# Substitutions in an antibody Fv against a FeS cluster biogenesis protein

The target is a FeS cluster biogenesis domain-containing protein from Clostridiaceae, possibly just one domain of it. The site spans several strands and neighbouring loops, mixing hydrophobic side chains with charges of both signs.

Target sequence: MNITIEDKALSYAREKEGDFVVRTISAPGGCFSMDVREITVEFIKDFKVNEKIFNSYSYKEINVFIEKGLEIKDDEVLIYQKAKLPFIGERFGSKGVSVKYL

Starting Fv: VH: QVQLVQSGAEVKKPGASVKVSCKASGYIFTRYEINWMRQAPGQGLEWMGWISGGNGGTTYADKFQGRVTFTLDTSISTAYMELSRLRSDDTAVYYCARLNSLQSDALDYWGQGTLVTVSS VL: DVVMTQSPLSLPVTLGQPASISCRSSQSLQKLPWLQLLHWYLQKPGQSPQLLIYLASNRESGVPDRFSGSGSGTDFTLKISRVEAEDVGVYYCMQNLHYPYTFGQGTKLEIK

Predicted complex (target, then binder):
């Protein structure tokens, strides 16, 4: 598994002293019987990882925790900083990670 | 210490609406969903839906679709549940609970409950 | 809707004796081979529910080790190795893999 953090996100993580958490959250609109999930990337200081739920990775001493059971394209994950929006803090995204449906 | 504190008991007449508040403390409100459940006297638990603290997105159980509305005031870390067109069989204790998708995928903290009595 | 069926519904137990509660779901609760979206709650008299076991087999922080959970797919079990007076209440299983999220009917544990 190759983890890469874009320079802007890496600089942010070093300055703020935290780590990235890649997980799913429930998405609205469950008119079918399944809980529909989407991927989010959060920056969390002092995250207490649960190894039963997350795999632990790192890039240049910054941890990246990824929820188990996600599909990883070509064993590569990129963490990047999204464009800022007014009155919203720093936002992050990922490439190479998707929800795995069976 | 995570805490969910709900508004006090309410007595309503059939056809009215009720709005129950759920004030959260001890965690980052915008990272989690608040789920709403109810429990009629002497009965089991029934899930009503959830609202995301992060984006305000909602999902309602079909049974309550069209009668229930979830809202937030993130400035005071508070979720609200409003149930309209009340009937006597809406008499129940209403609970909010936090879904902890970061650790357990379970409802790990619950409010103390709000009794809503609907009687003519 | 996923139906959660608990057995027994009433469970009188002598102090210090074991107890076992079954929960069966009408659909699989397996999200992944190691993830069963099945949770157990205790509602003590006059209180809100409290989380005991999450993801079928994991004890929540502060829950005594006399409580254990097991099972997968559609069949799940909560066990109490030695029942204490503080264990009195109604036990619920709950699933959150399928909408709507559903609870079992409850098992009322009493000391006889």
């Amino acid at each position: 598994m190759n983890i890469t953090i874009e320079d802007k996100a890496l600089s942010y993580a070093r300055e703020k002293e935290g780590d990235f958490v890649v997980r799913t959250i429930s998405a609205p609109g469950g008119c079918f019987s399944m809980d529909v999930r989407e991927i989010t990337v959060e920056f969390i200081k002092d995250f207490k990882v649960n190894e039963k739920i997350f795999n632990s990775y790192s890039y240049k001493e910054i941890n990246v925790f990824i929820e188990k059971g996600l599909e990883i394209k070509d064993d590569e994950v990129l963490i990047y900083q999204k464009a800022k929006l007014p009155f919203i803090g720093e936002r992050f995204g990922s490439k190479g990670v998707s929800v795995k449906y069976l | 210490q995570v805490q969910l504190v709900q508004s006090g008991a309410e007595v309503k007449k059939p056809g009215a609406s009720v709005k129950v508040s759920c004030k959260a403390s001890g965690y980052i409100f915008t990272r989690y969903e608040i789920n709403w459940m109810r429990q009629a006297p002497g009965q089991g638990l029934e899930w009503m839906g959830w609202i995301s603290g992060g984006n305000g997105g909602t999902t309602y159980a079909d049974k309550f679709q069209g009668r229930v509305t979830f809202t937030l005031d993130t400035s005071i870390s508070t979720a609200y549940m409003e149930l309209s067109r009340l009937r006597s069989d809406d008499t129940a204790v209403y609970y909010c609970a936090r879904l902890n998708s970061l650790q357990s995928d379970a409802l790990d903290y619950w409010g103390q409950g709000t009794l809503v009595t609907v009687s003519s | 809707d996923v139906v959660m069926t608990q057995s027994p519904l009433s469970l009188p137990v002598t102090l210090g004796q074991p107890a076992s509660i079954s929960c069966r779901s009408s659909q699989s609760l397996q999200k992944l081979p190691w993830l069963q979206l099945l949770h157990w709650y205790l509602q003590k008299p006059g209180q809100s529910p409290q989380l005991l076991i999450y993801l079928a087999s994991n004890r929540e922080s502060g829950v005594p080790d006399r409580f254990s959970g097991s099972g997968s797919g559609t069949d799940f079990t909560l066990k109490i190795s030695r029942v204490e007076a503080e264990d009195v209440g109604v036990y619920y299983c709950m699933q959150n893999l399928h909408y709507p999220y559903t609870f079992g009917q409850g098992t009322k544990l009493e000391i006889k």

Numbering runs sequentially along each chain, with no antibody scheme applied. Heavy-chain and light-chain residues belong to the binder. All structures and effects here are model-based predictions, and none has been tested experimentally. Each variant is made from, and compared with, the best design so far, which I call the working design.

## 1. Light-chain Y101F

For the light-chain Y101F mutant, predicted target binding is diminished. This CDR-L3 tyrosine hydrogen-bonds to target D35. Phenylalanine keeps the ring but lacks the hydroxyl, and the variant has no reliably modelled binding position. The hydroxyl's bond to the carboxylate probably matters, and tyrosine stays.

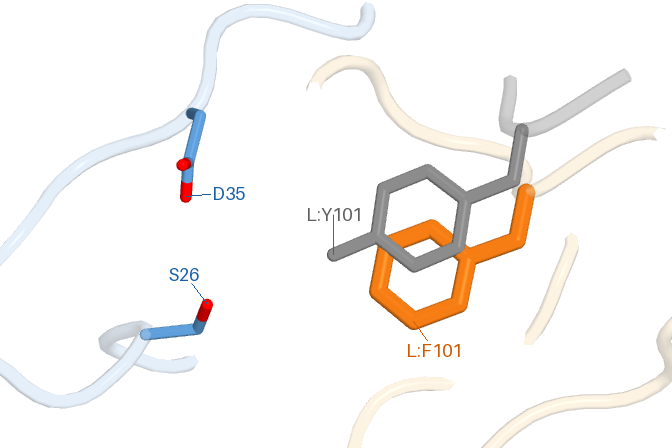
Light-chain Y101F near target S26 and D35, with the old side chain gray, the new one orange and target residues blue. In every panel, a dashed line is a polar contact in that particular model; the text follows the consensus of the predictions, so the two can differ.

## 2. Heavy-chain L102R

Here's my read on heavy-chain L102R: probably a loss in predicted affinity. The leucine, in CDR-H3, rests against target R23, I44 and F47. With arginine the complex is uncertain, but a positive charge would plausibly be unwelcome beside another arginine and a hydrophobic patch.

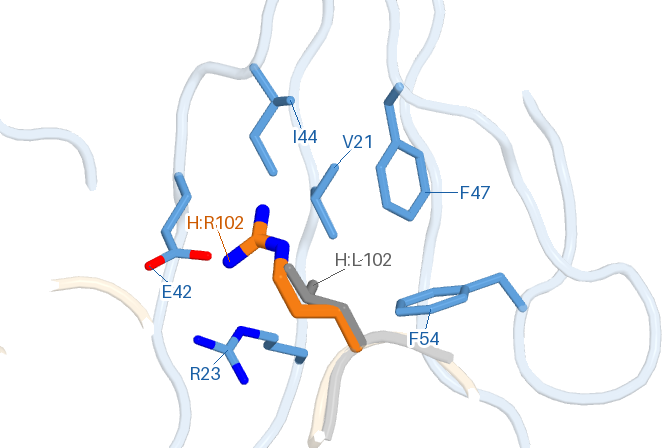
Heavy-chain L102R, overlaid on the working design's pose, with target R23, I44 and F47.

## 3. Heavy-chain R31T

It seems from the prediction that the heavy-chain R31T variant binds less strongly than the working design. This CDR-H1 arginine hydrogen-bonds to the backbone of target F43 and lies against target I44, while its own backbone bonds to target R23. Threonine yields no dependable arrangement, and I suspect it is too short to replace the side-chain contacts.

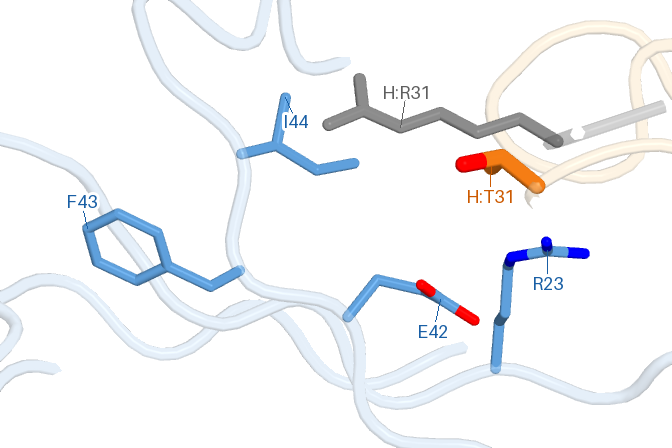
Heavy-chain R31T beside target R23, F43 and I44.

## 4. Light-chain K31E

The light-chain K31E variant's predicted affinity sinks below that of the working design. The CDR-L1 lysine forms a salt bridge with target E67, although it also sits near the positive target R37. Glutamate's contacts cannot be read reliably. It might suit that arginine, but turning the salt bridge into a repulsion probably costs more.

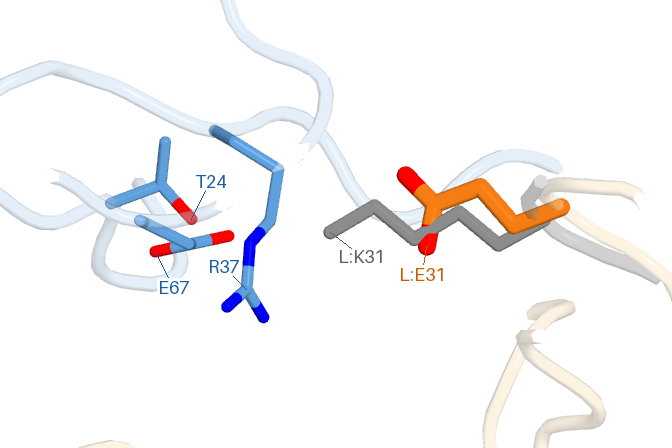
Light-chain K31E, overlaid on the working design's pose, with target R37 and E67.

## 5. Heavy-chain L102K

With heavy-chain L102K, the binder is expected to bind less tightly. No trustworthy complex emerges, as with arginine. Lysine has a long carbon chain, but its charged tip likely makes it a poor stand-in for leucine against target R23, I44 and F47.

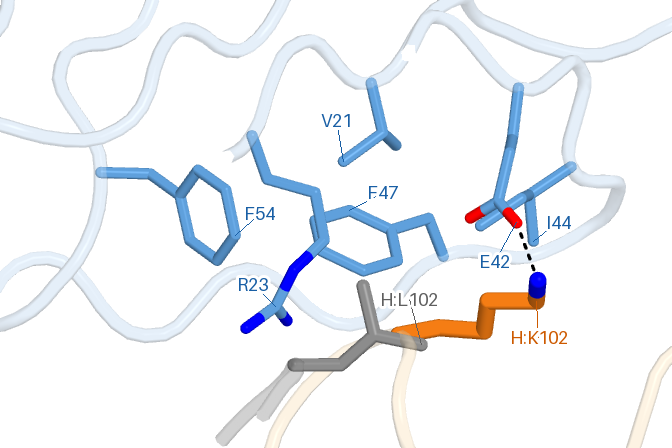
Heavy-chain L102K among target R23, I44 and F47.

## 6. Heavy-chain R31H

In the heavy-chain R31H mutant, computed target binding is diminished, and the Fv's placement is uncertain. Histidine can donate a hydrogen bond, but its compact ring probably cannot reach the backbone of target F43 while lying along target I44, as arginine does. The starting Fv remains the working design.

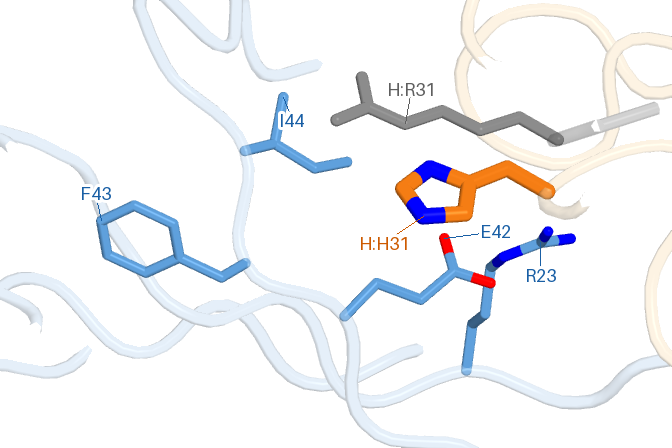
Heavy-chain R31H with target R23, F43 and I44.

## 7. Heavy-chain D105Y

My read on heavy-chain D105Y: a predicted gain in affinity. The CDR-H3 aspartate only grazes target R37, whereas tyrosine lies against target I53 and hydrogen-bonds to target E67. A ring tipped with a hydroxyl appears well suited to a spot where a hydrophobic residue neighbours an acid. The substitution joins the working design.

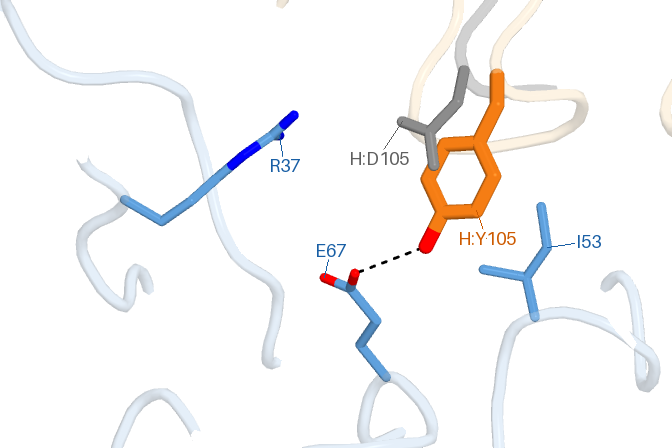
Heavy-chain D105Y with target R37, I53 and E67.

## 8. Heavy-chain S101I

The heavy-chain S101I variant seems, as modelled, to bind less strongly than the working design. Serine at this CDR-H3 position hydrogen-bonds to target R23. Isoleucine still touches that arginine but has no hydroxyl to offer, and the nonpolar contact apparently does not repay the lost bond.

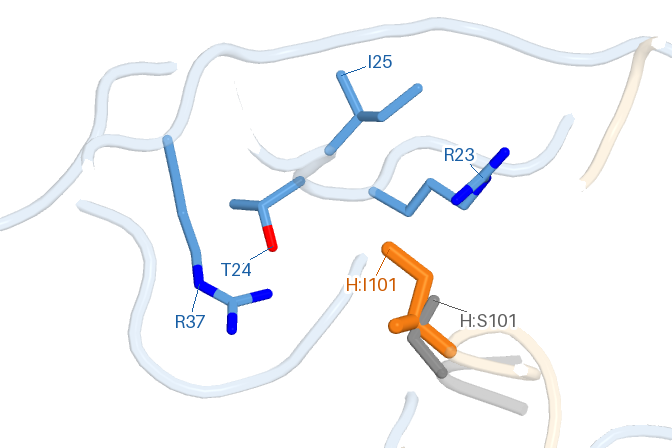
Heavy-chain S101I near target R23, T24, I25 and R37.

## 9. Heavy-chain R31G

The heavy-chain R31G variant's computed affinity falls far below that of the working design. In that design, the arginine makes a salt bridge with target E42 alongside its contacts with target R23, F43 and I44. Glycine leaves the binding mode unresolved. It removes the whole side chain and may also loosen the loop's backbone.

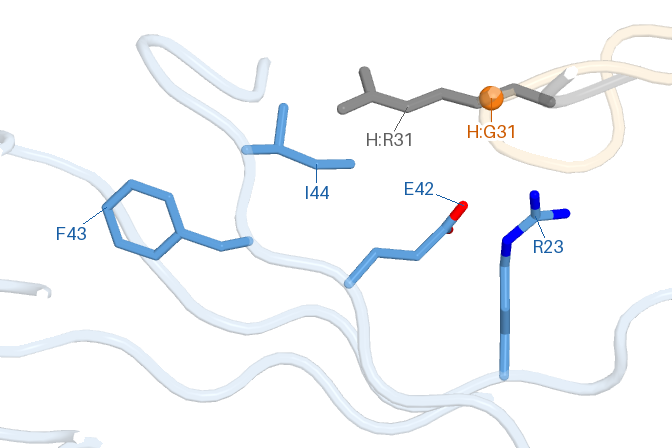
Heavy-chain R31G beside target R23, E42, F43 and I44.

## 10. Heavy-chain L102E

With heavy-chain L102E, the binder is expected to bind far less tightly. Glutamate could in principle pair with target R23, yet no convincing complex results. Replacing leucine with a carboxylate against target I44 and F47 probably carries a heavy cost in shedding water. Charges of both signs fare poorly here.

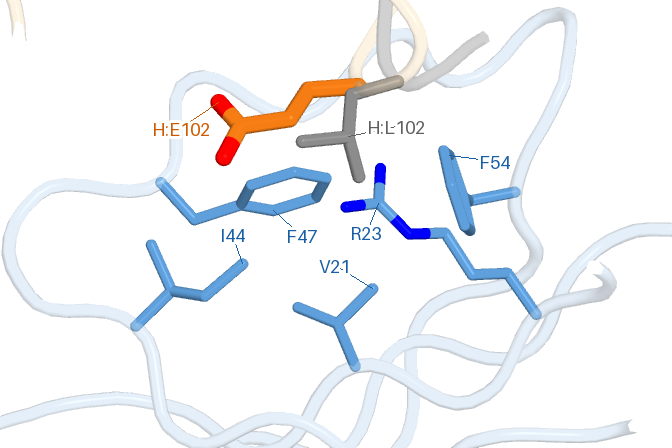
Heavy-chain L102E among target V21, R23, I44, F47 and F54.

## 11. Heavy-chain Y105R

For the heavy-chain Y105R mutant, modelled target binding is diminished. Arginine gains a salt bridge with target E67, but gives up tyrosine's contact with target I53 and brings a positive charge near target R37. Light-chain K31 also loses its own bridge to target E67, so the new ion pair may merely replace an existing one. Tyrosine stays.

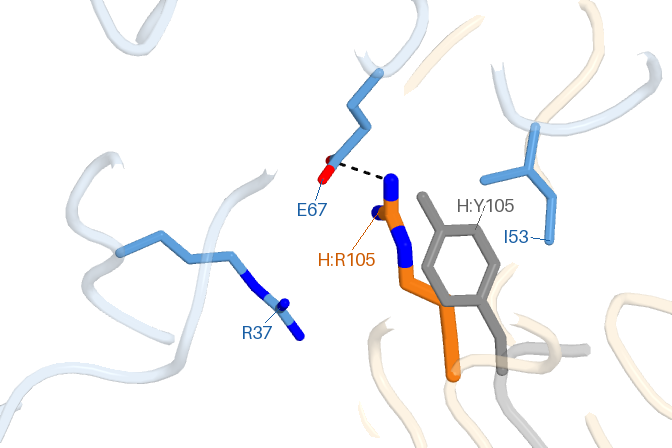
Heavy-chain Y105R with target R37, I53 and E67.

## 12. Light-chain Y54G

Here's my read on light-chain Y54G: probably no real difference in predicted affinity. This CDR-L2 tyrosine only brushes target N50, and glycine makes no consistent target contact. The ring seems to contribute little to the interface despite its size. The substitution is not carried forward.

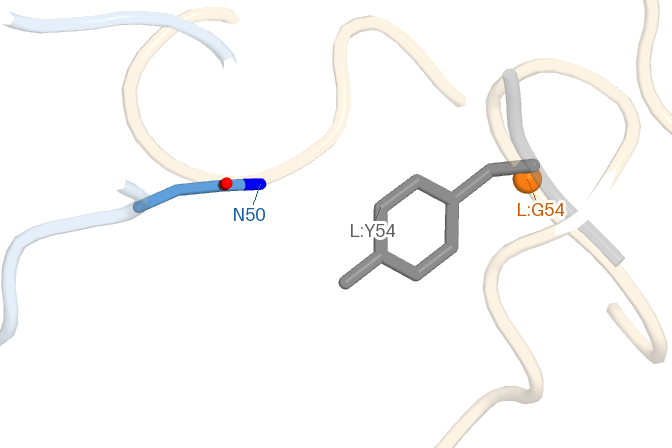
Light-chain Y54G near target N50.

## 13. Heavy-chain L102Y

It seems from the prediction that the heavy-chain L102Y variant binds more strongly than the working design. Tyrosine keeps leucine's contacts with target R23, I44 and F47, extends to target E42, and hydrogen-bonds to both charged residues. The likely advantage is that it covers the hydrophobic patch and engages the polar rim without carrying a charge. This becomes the working design.

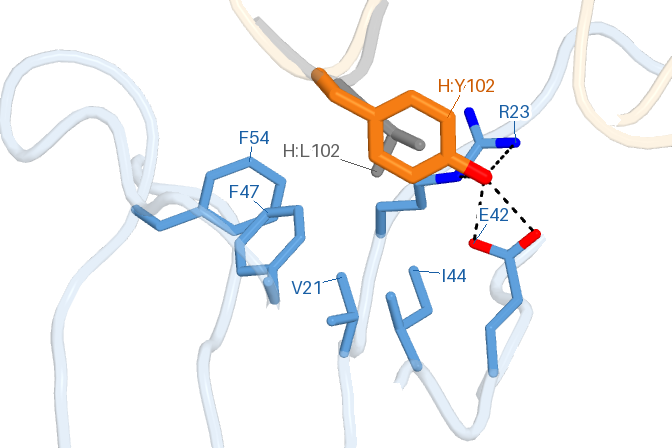
Heavy-chain L102Y among target R23, E42, I44 and F47.

## 14. Heavy-chain Y102Q

The heavy-chain Y102Q variant's predicted affinity sinks far below that of the working design, and it cannot be placed with confidence. Glutamine is neutral and can hydrogen-bond, but lacks a broad nonpolar face for target I44 and F47. I infer that tyrosine's polar bonds pay off only on top of hydrophobic contact.

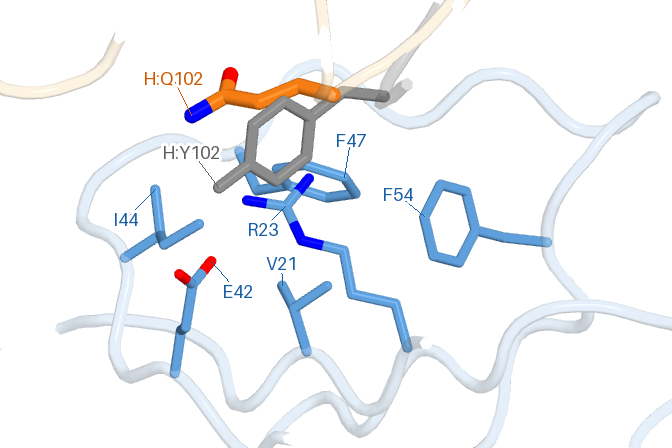
Heavy-chain Y102Q with target R23, E42, I44 and F47.

## 15. Heavy-chain R31Q

With heavy-chain R31Q, the binder is expected to bind much less tightly. Glutamine retains the backbone bond to target R23 but loses the contacts with target F43 and I44, which points to arginine's side chain as the valuable part. Elsewhere, light-chain Y99 trades its hydrogen bond to target D35 for one to target S26, which may also contribute.

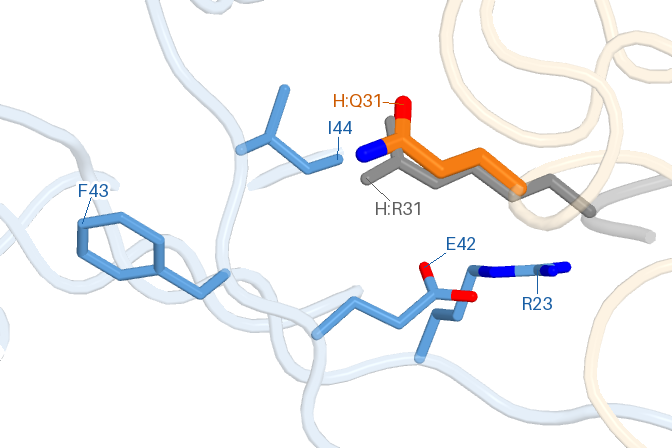
Heavy-chain R31Q beside target R23, F43 and I44.

## 16. Light-chain L32E

In the light-chain L32E mutant, predicted target binding is roughly preserved. The CDR-L1 leucine sits against target K68 and G69, while glutamate just skims the glycine and forms no salt bridge with the lysine. The contacts don't explain why this costs so little. The working design keeps leucine.

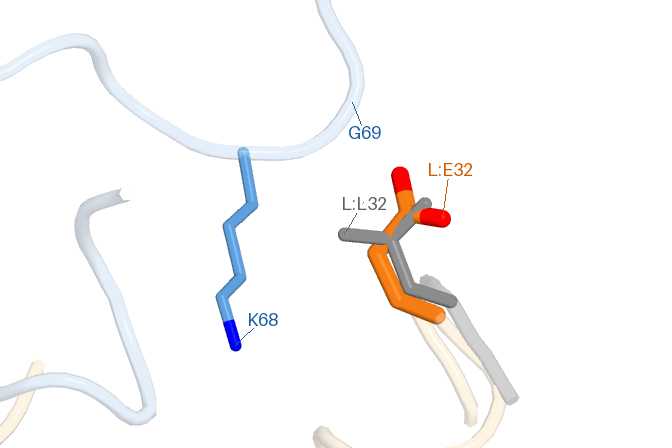
Light-chain L32E near target K68 and G69.

## 17. Heavy-chain E33W

My read on heavy-chain E33W: a loss in predicted affinity. The CDR-H1 glutamate hardly reaches target S26, whereas tryptophan spreads over target R23, I25, S26 and A27, and the Fv shifts. Heavy-chain W50 loses target S26 and gains A27, and heavy-chain L99 meets target A27 and P28. Light-chain Y99 loses its contact with target M34 and its bond to target D35. The bulk probably disrupts more than it adds, so glutamate stays.

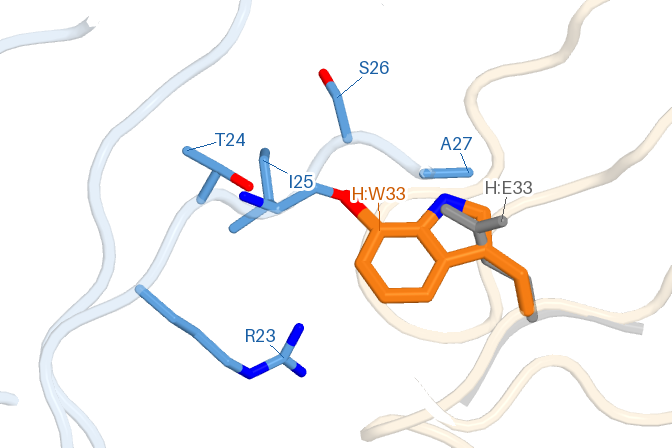
Heavy-chain E33W along target R23, I25, S26 and A27.

## 18. Light-chain N58D

It seems from the prediction that the light-chain N58D variant binds far more strongly than the working design. This framework asparagine already touches target K52 and hydrogen-bonds to it. Aspartate keeps the contact and makes a salt bridge. Being almost the same shape, it probably adds charge attraction with little rearrangement. The substitution is kept.

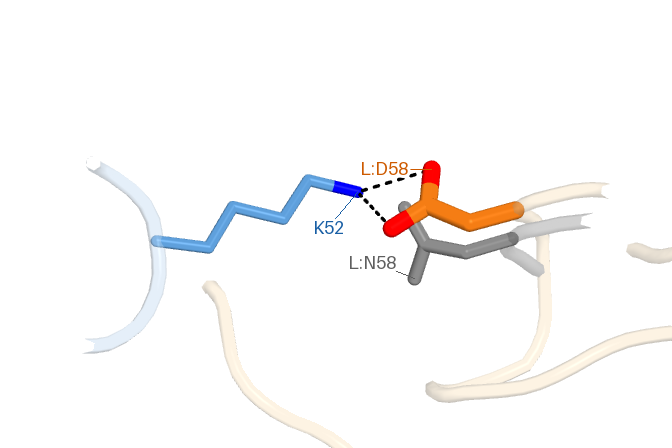
Light-chain N58D beside target K52.

## The final design and what this target wants

The best design of the series carries heavy-chain L102Y and D105Y with light-chain N58D. It is predicted to bind far better than the starting Fv, and its interface is modelled with confidence.

Final Fv: VH: QVQLVQSGAEVKKPGASVKVSCKASGYIFTRYEINWMRQAPGQGLEWMGWISGGNGGTTYADKFQGRVTFTLDTSISTAYMELSRLRSDDTAVYYCARLNSYQSYALDYWGQGTLVTVSS VL: DVVMTQSPLSLPVTLGQPASISCRSSQSLQKLPWLQLLHWYLQKPGQSPQLLIYLASDRESGVPDRFSGSGSGTDFTLKISRVEAEDVGVYYCMQNLHYPYTFGQGTKLEIK

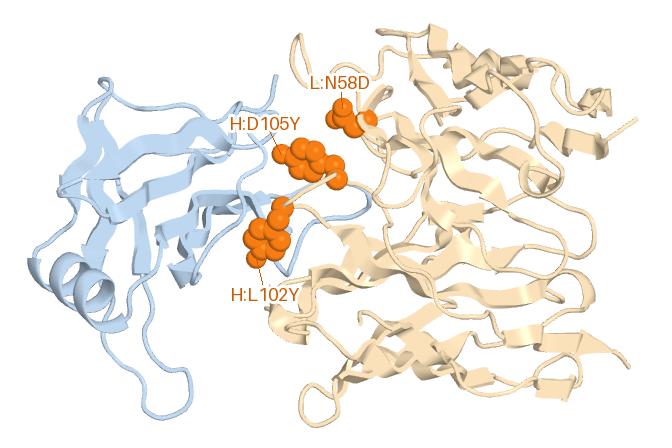
The final complex, with the target pale blue, the binder pale orange and side chains that differ from the start as orange spheres.

In CDR-H3, the predictions favor neutral aromatic side chains that can also hydrogen-bond. Heavy-chain Y102 covers target I44 and F47 while bonding to target R23 and E42, and heavy-chain Y105 does a similar job at target I53 and E67. Opposite target K52, they favor a short acid at light-chain 58.

They also favor keeping the long arginine at heavy-chain 31 for target F43 and I44, and the small, polar serine at heavy-chain 101 for target R23. Light-chain Y101 and K31 each beat the one alternative tried, though neither is among the final complex's main contacts. Light-chain 32 and 54 look more tolerant, on one substitution each.

The predictions argue against a charge or glutamine at heavy-chain 102, arginine at heavy-chain 105, shorter side chains at heavy-chain 31, an acid facing target E67, and removing hydroxyls that bond to the target. They also disfavor tryptophan at heavy-chain 33, where extra local contact comes with a shifted Fv and lost interactions elsewhere.